# Side-chain swaps in a minibinder for signal peptidase I

The target is signal peptidase I from Paenibacillaceae.

Target sequence: MNAISALLILLTVLFGNPTEKTFIIDGPSMSPTINHGDRVMVNTELNDRIGKDDIIIFEQDDKSFCKRVIGIEGDHIETVGTQIRVNGKERYQSEAQIGKDTDITLQKDEFYVIGDNLDNSLDSRTYGPIKRSQIIGKVTSVMKMTNTNRIEEKRP

Starting binder sequence: MAKETSEIEDLEYKLEVLYAVLEIIEAYKDKPVEEMIEEVKKFLYKNGPKWLWDAYEKVAKGASSEEIIEIIKKLIKILEEELEKKKAQ

Backbone model:
């Protein structure tokens, strides 16, 4: 084992990537993609490169939320009953209608977000598009809750 | 919602990942080293940040199972000491 390799591991483990933050997800809205209690790594330097299908963390009313982007600038979003259409194509369907029917074209710096758990998510179907300025960052890794005996044994 | 983790929570998570990696290495010590490396990589891909699995792969290419265990135990000790220091503040 050479000392340079050990030093690289130590530095990587101790300092990580400074452009990334870690969040714990609380709630079911991104299930099963991201479950309650999962950890996510969030890169805060990618906010000018958010595209469709990206998962993001954003702030709203002094709280942070995790949702999937399904629409960006120039996209046409229609919600009709239980159906969500993106650019004229049926892409998503809930079991019950969430929010009111809408017909919007997304403007510069607007993002339409939904939870992957379509029937159990408060998202753009209710509060409309979010703005780029609300985005904390892009989720780059999902770390599923591990079975860690030491942590579980220390919780009374 | 989503909650940003604290420094203590991040250290605790890093330790639990390293403890789990050590358990995998011990369970696979009688198998080809390539099988052990793949199982650790699969675990880190699912349960750890991307940079940790990249760091592990670089070390594993040139090290024996015993050398990998020693590195991980040393990292664990350093992080346990840092965690204790932060909790004592």
């Amino acid at each position: 084992m050479n000392a340079i390799s050990a030093l690289l591991i130590l530095l990587t483990v101790l300092f990580g990537n400074p452009t990334e933050k870690t969040f714990i997800i609380d709630g079911p809205s991104m299930s099963p993609t991201i479950n309650h209690g999962d950890r996510v790594m969030v890169n805060t330097e990618l906010n000018d490169r958010i595209g469709k299908d990206d998962i993001i963390i954003f702030e709203q009313d002094d709280k942070s939320f995790c949702k999937r982007v399904i629409g960006i600038e120039g996209d046409h979003i229609e919600t009709v009953g239980t159906q969500i259409r993106v650019n004229g194509k049926e892409r998503y369907q809930s079991e019950a209608q969430i929010g009111k029917d809408t017909d919007i074209t997304l403007q510069k710096d607007e993002f339409y977000v939904i939870g992957d758990n379509l029937d159990n998510s408060l998202d753009s179907r209710t509060y409309g598009p979010i703005k780029r300025s609300q985005i904390i960052g892009k989720v780059t890794s999902v770390m599923k809750m591990t079975n860690t005996n030491r942590i579980e044994e220390k919780r009374p | 919602m989503a909650k940003e983790t604290s420094e203590i929570e991040d250290l605790e998570y890093k330790l639990e990942v390293l403890y789990a990696v050590l358990e995998i290495i011990e369970a696979y010590k009688d198998k080809p080293v390539e099988e052990m490396i793949e199982e650790v990589k699969k675990f880190l891909y699912k349960n750890g940040p991307k940079w940790l699995w990249d760091a592990y792969e670089k070390v594993a290419k040139g090290a024996s199972s015993e050398e990998i265990i020693e590195i991980i135990k040393k990292l664990i000790k350093i992080l346990e000491e840092e965690l204790e220091k932060k909790k004592a503040q």

Nothing here has been assayed: every structure and every effect on binding is a model's prediction.

## E16Y

Does E16Y reduce the binder's predicted affinity for the target?

Result: Yes, it is predicted to reduce it. E16, in the binder's first helix, only grazes target R150. With tyrosine there, the binder cannot be placed reliably on the target, so no contacts explain the loss. The starting design remains the running best.

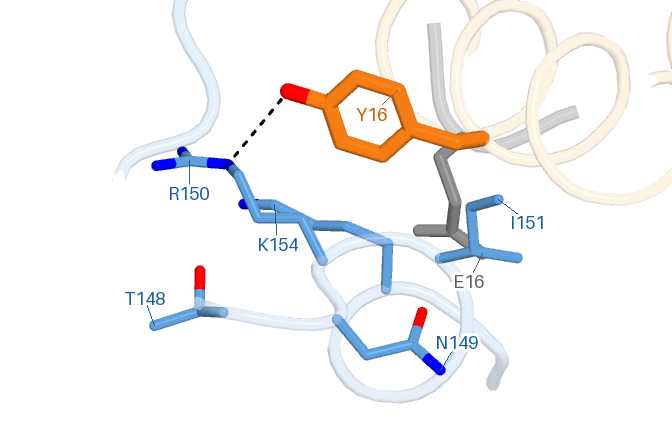
E16Y near target N149, R150 and I151, with the old side chain gray, the new one orange and target residues blue. These views use one predicted model apiece and draw its polar contacts as dashes; a bond that most other predictions lack is treated as absent in the text.

## K46D

Would K46D make the binder better?

Result: Probably not; it looks unchanged. K46, in helix 2, brushes target V142 and K144, while D46 forms a backbone hydrogen bond with target K144. Such a bond needs no particular side-chain charge, which may be why the reversal is tolerated. The swap is not kept.

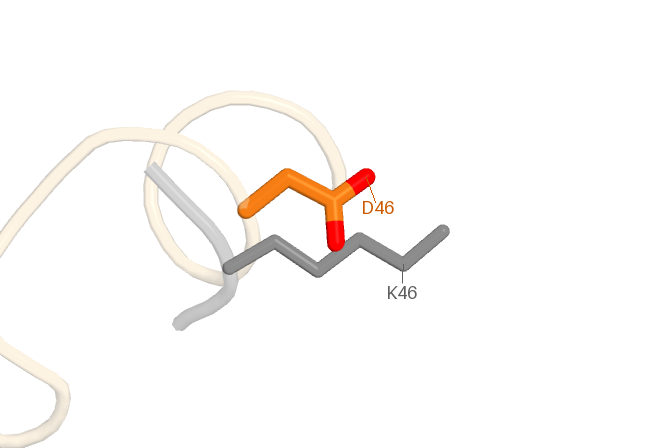
K46D, with no target residue near enough to draw.

## L75N

How does L75N compare with the running best?

Result: It probably underperforms. L75, in helix 4, rests against target L10, whereas the mutant has no dependable modelled placement. Polar asparagine is likely a poor substitute in a contact between two leucines, and L75 stays.

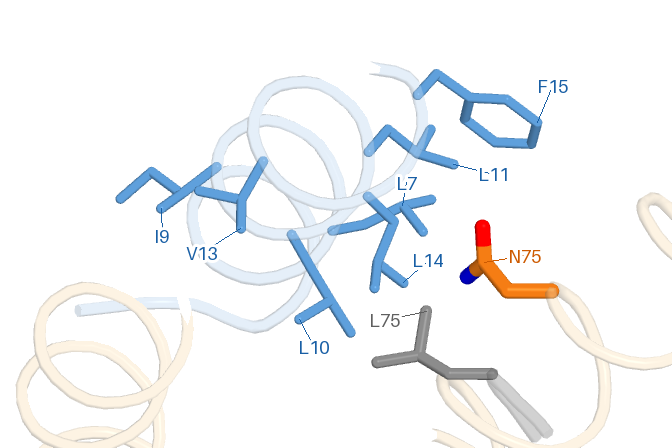
L75N among target L7, L10, L11 and L14.

## M1G, K3R and A63M

Do M1G, K3R and A63M make this a weaker binder in the model?

Result: Not weaker; it is predicted to be stronger, in fact. In the binder's strand, G1 gives up methionine's contacts with target K63 and F65, but positions 1 and 3 keep their backbone hydrogen bonds to target D26 and I24. In a binder loop, M63 reaches target A6 where alanine has no lasting contact. Binder E4 also gains a salt bridge with target K21.

The longer nonpolar side chain at 63 may help, though this mutant cannot separate the swaps. All three enter the running best.

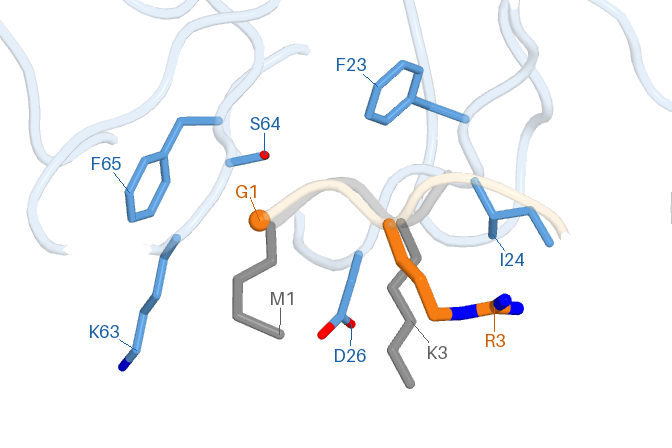
M1G and K3R beside target I24, D26, K63 and F65.

## P49I and I72F

Is any binding penalty predicted from P49I with I72F?

Result: None; the prediction is a bonus. Loop residue P49 lies against target M143, a contact that I49 loses. In helix 4, F72 just reaches target L10, where I72 has no stable partner, and binder N47 gains a backbone hydrogen bond with target K144. Removing proline may free the nearby backbone, or the larger ring may help. Both swaps are carried forward.

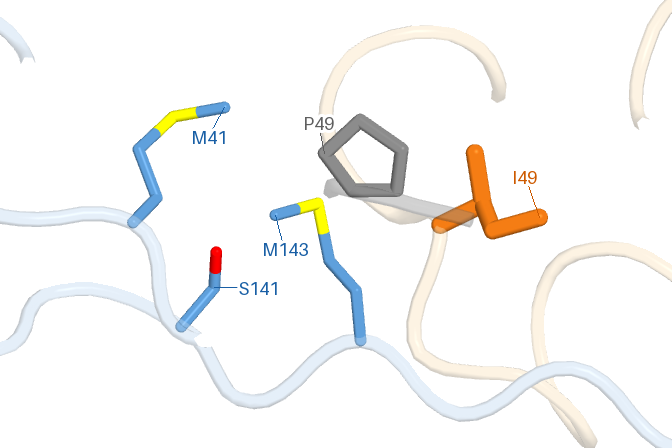
P49I near target M41, S141 and M143.

## E23L

Does E23L lower the computed affinity?

Result: No, the computed affinity stays about as it is. E23, in helix 1, sits against target R150, and L23 has no regular partner. That contact therefore seems to contribute little. The running best keeps E23.

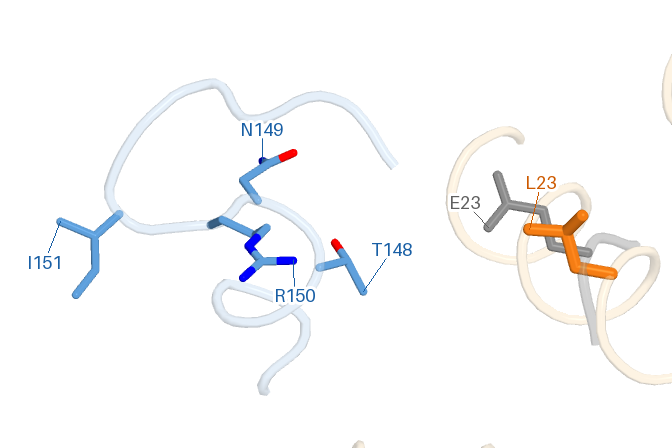
E23L near target T148, N149, R150 and I151.

## I68L

Would I68L improve the binder?

Result: Probably, yes. Neither side chain at this helix 4 position holds a contact with the target, so the contacts do not explain the gain. Leucine favors helices more than isoleucine does and might steady the fold. This mutant becomes the running best.

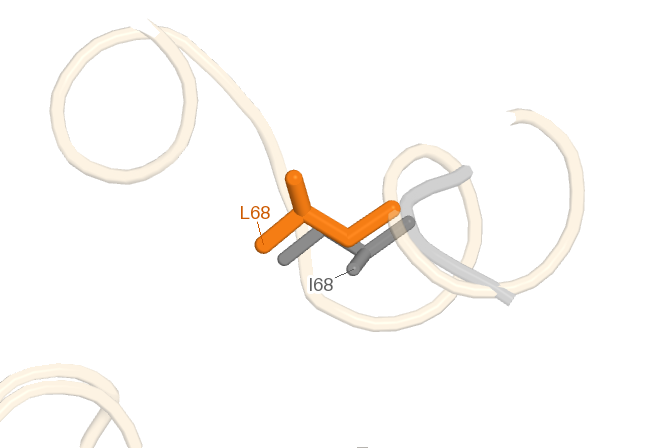
I68L, with no target residue within drawing range.

## F43Y and A55L

How do F43Y and A55L fare against the running best?

Result: The mutant probably falls short. In helix 2, F43 lies against target M145, and the more polar Y43 does not. In helix 3, L55 adds target I9 and L10 to alanine's contact with target V13, and binder K74 gains target L7.

However, binder N47, W51 and V59 lose their packing against target M145, M143 and M1, respectively. The added hydroxyl or the bulkier leucine may shift how the binder sits. Neither swap is kept.

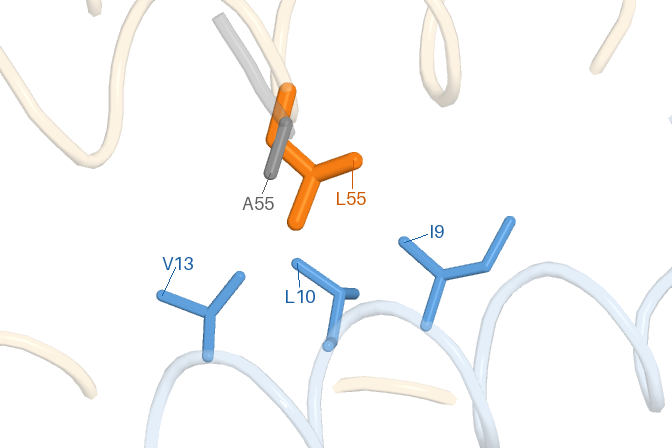
A55L beside target I9, L10 and V13.

## E9I and W51F

Might E9I and W51F make the modelled binding weaker?

Result: Not weaker, just about equivalent in the model. In helix 1, E9 skims target R39, and I9 skims target I24 as well. In helix 3, the smaller ring of F51 keeps tryptophan's contacts with target V13 and M41 but loses M143. Binder A2 gains packing with target F23, and binder E23 a salt bridge to target R150, so gains may offset the loss. The running best stands.

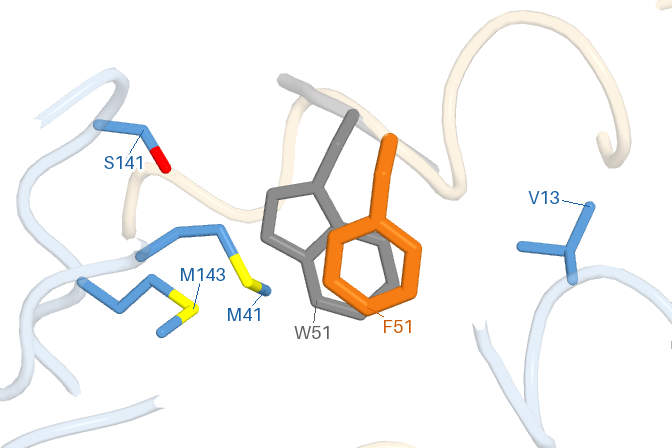
W51F among target V13, M41, S141 and M143.

## F43H and I76V

Is a binding penalty expected from F43H with I76V?

Result: Yes, a penalty is predicted. H43 loses phenylalanine's contact with target M145, while position 76, in helix 4, has no consistent target contact either way. Binder N47 and V59 again lose target M145 and M1. Both more polar rings tried at 43 accompany these losses, suggesting that target M145 prefers phenylalanine, although neither is tested alone. Both swaps are dropped.

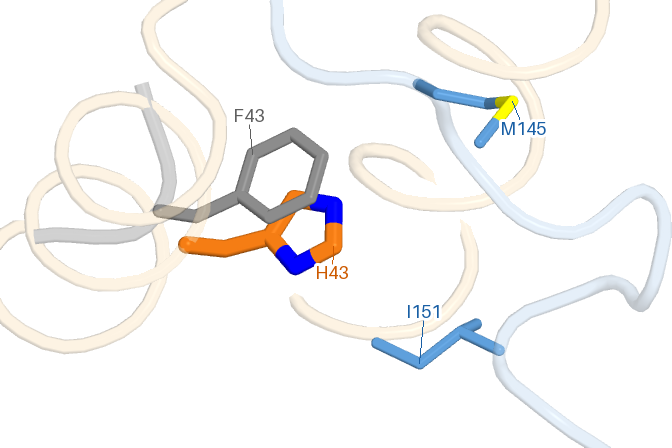
F43H near target M145 and I151.

## R3K

Does R3K reduce the predicted affinity?

Result: No, the prediction hardly moves. K3 loses arginine's packing against target I24 but keeps the backbone hydrogen bond to it, and binder A2 gains contact with target F23. Backbone pairing seems to matter more here than the choice of basic side chain. R3 stays.

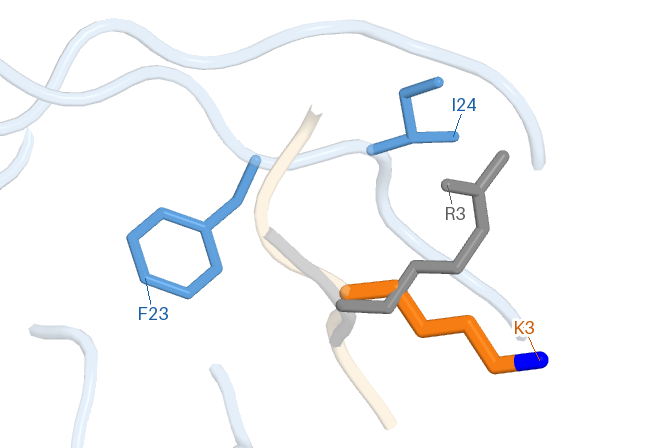
R3K beside target F23 and I24.

## Y45L

Would Y45L make for a better binder?

Result: Probably, yes. Neither tyrosine nor leucine at this helix 2 position steadily engages the target, so the contacts offer no explanation. An effect on the binder's own packing is possible. L45 joins the running best.

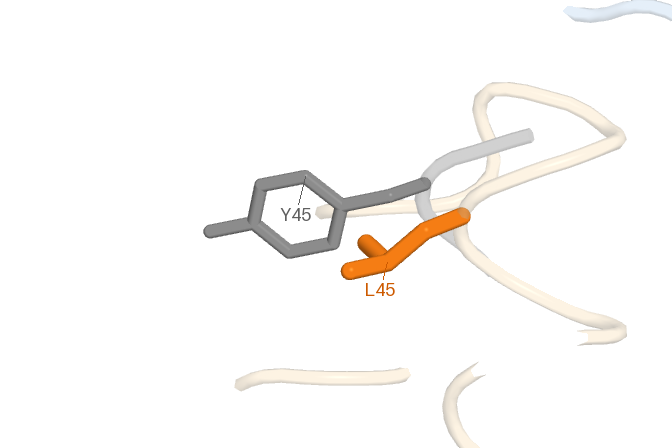
Y45L, with no target residue close enough to show.

## G1M, R3K and I25M

How do G1M, R3K and I25M measure up to the running best?

Result: The mutant probably matches it. Binder M1 regains target K63 and F65, and the backbone bonds to target D26 and I24 persist. Position 25, in helix 1, stays off the interface, while binder I78 trades target F15 for L7.

Restoring M1 and K3 at no evident cost hints that A63M drives the earlier gain, though I25M clouds the comparison. These swaps are not adopted.

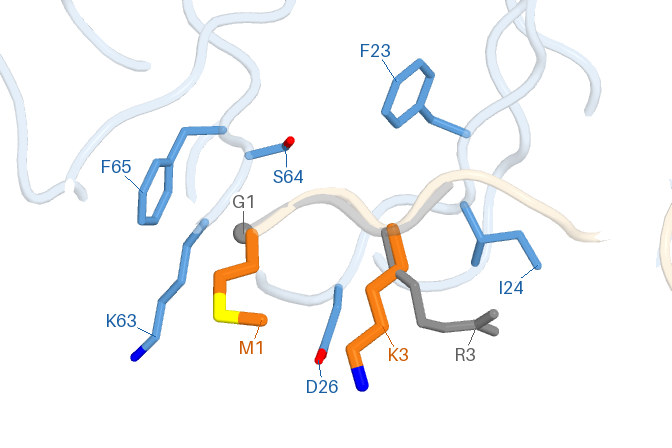
G1M and R3K near target I24, D26, K63 and F65.

## Y28W and K61E

Are Y28W and K61E expected to make this a weaker binder?

Result: Yes, a weaker binder is predicted. In helix 1, W28 reaches target P156, where Y28 has no stable contact. Loop position 61 stays clear of the target with either charge. Binder E23 gains a salt bridge to target R155, and binder L79 meets target L14. These added contacts do not account for the decline, and the pair is set aside.

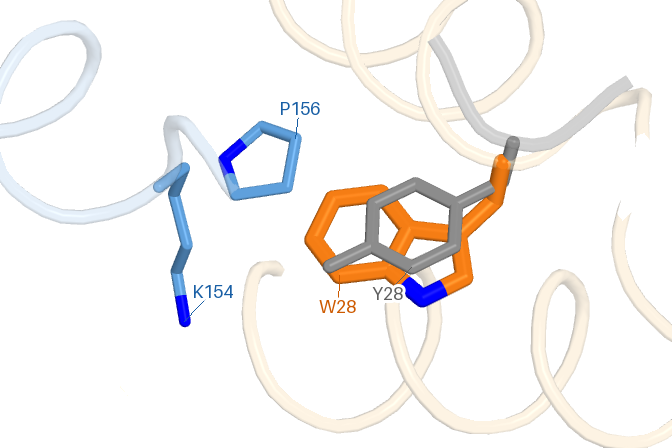
Y28W near target K154 and P156.

## K61E

Is there any predicted binding penalty from K61E alone?

Result: Yes, the model gives a penalty. This swap could thus explain the previous mutant's decline, leaving the effect of Y28W unknown. Neither K61 nor E61 keeps a target contact, so the cause is unclear; reversing the charge might upset the loop or longer-range electrostatics. K61 stays.

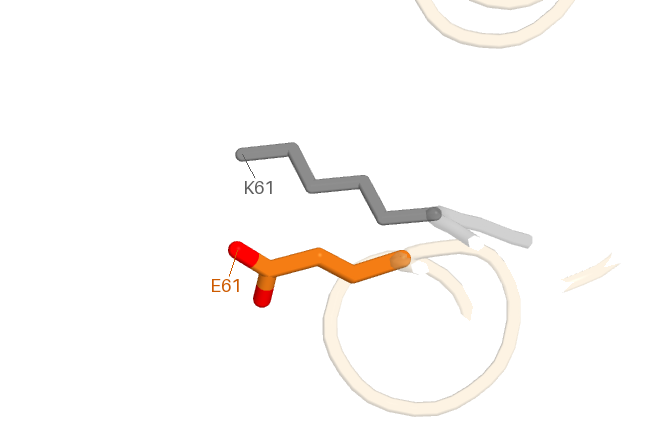
K61E, with no target residue near enough to appear.

## I78W

Does I78W reduce the modelled affinity?

Result: Yes, the modelled affinity falls. In helix 4, both I78 and W78 lie against target L11 and F15, but the mutant loses the contact between binder I71 and target L7. The bulky ring may nudge the two helices apart. The running best keeps I78.

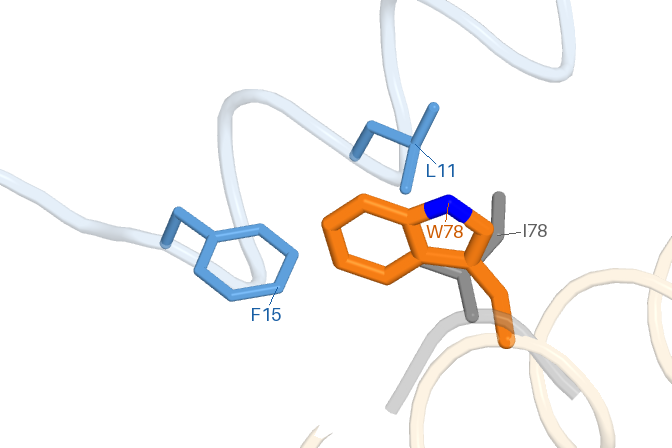
I78W beside target L11 and F15.

## A2I and E16Y

Would A2I with E16Y make the binder better?

Result: Probably not; it looks worse. In the strand, I2 adds target I25, I57 and C66 to alanine's contacts with target F23, S64 and F65, but loses the backbone hydrogen bond to S64. Y16 adds target N147 and R150 to glutamate's contact with target I151. Isoleucine may crowd the strand, yet E16Y also fares worse alone in the starting design, so either could be responsible. Neither is kept.

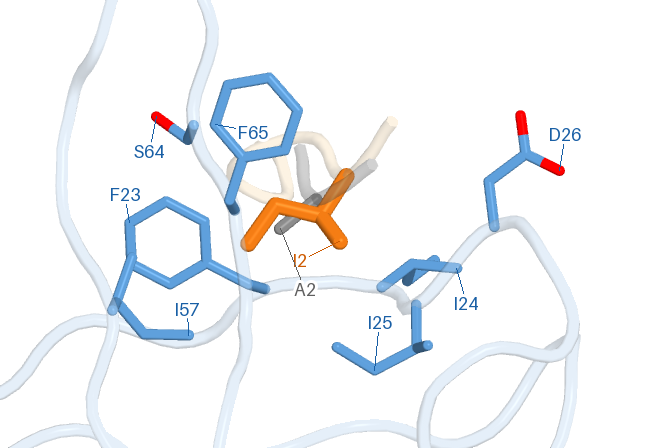
A2I among target F23, I25, I57, S64 and F65.

## What this target wants from a binder

The overall best carries M1G, K3R, Y45L, P49I, A63M, I68L and I72F. It is predicted to be far better than the start, with a confidently modelled interface.

Final binder sequence: GARETSEIEDLEYKLEVLYAVLEIIEAYKDKPVEEMIEEVKKFLLKNGIKWLWDAYEKVAKGMSSEELIEIFKKLIKILEEELEKKKAQ

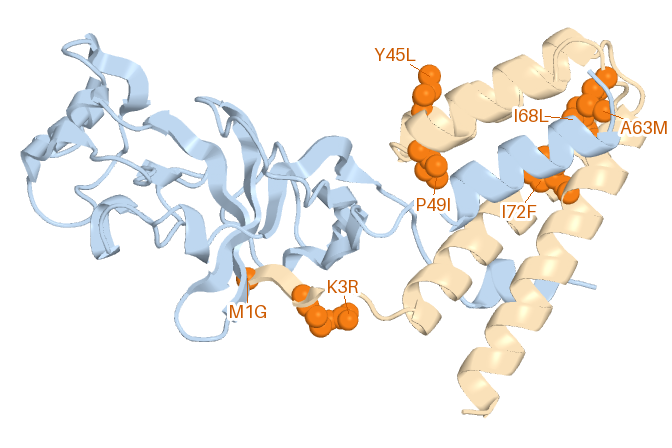
The whole final complex, with the target pale blue, the binder pale orange and side chains that differ from the start as orange spheres.

The predictions favor a short binder strand and adjoining loop whose backbone, at positions 1, 2, 3 and 5, bonds to target D26, S64, I24 and T22. Alanine suits position 2, while 1 accepts glycine or methionine and 3 accepts arginine or lysine. Acidic binder residues E4 and D10 pair with target K21 and R39, and binder N47 adds a backbone bond to target K144.

They also favor a broad nonpolar surface against the target's N-terminal helix, from A3 to F15. Binder L18, A55, V59, M63, I71, F72, L75, I78 and L79 supply most of it. Aromatic binder residues Y13 and W51 cover target M143, with W51 also reaching target V13, L14 and M41. Away from the interface, leucine is favored at binder positions 45 and 68.

In the binder, the predictions disfavor polar asparagine at 75, bulky tryptophan at 78, tyrosine at 16 and glutamate at 61. Combined swaps argue less firmly against polar rings at 43 and larger side chains at 2 and 55. Extra contacts alone do not ensure better predicted binding, especially when existing ones are lost.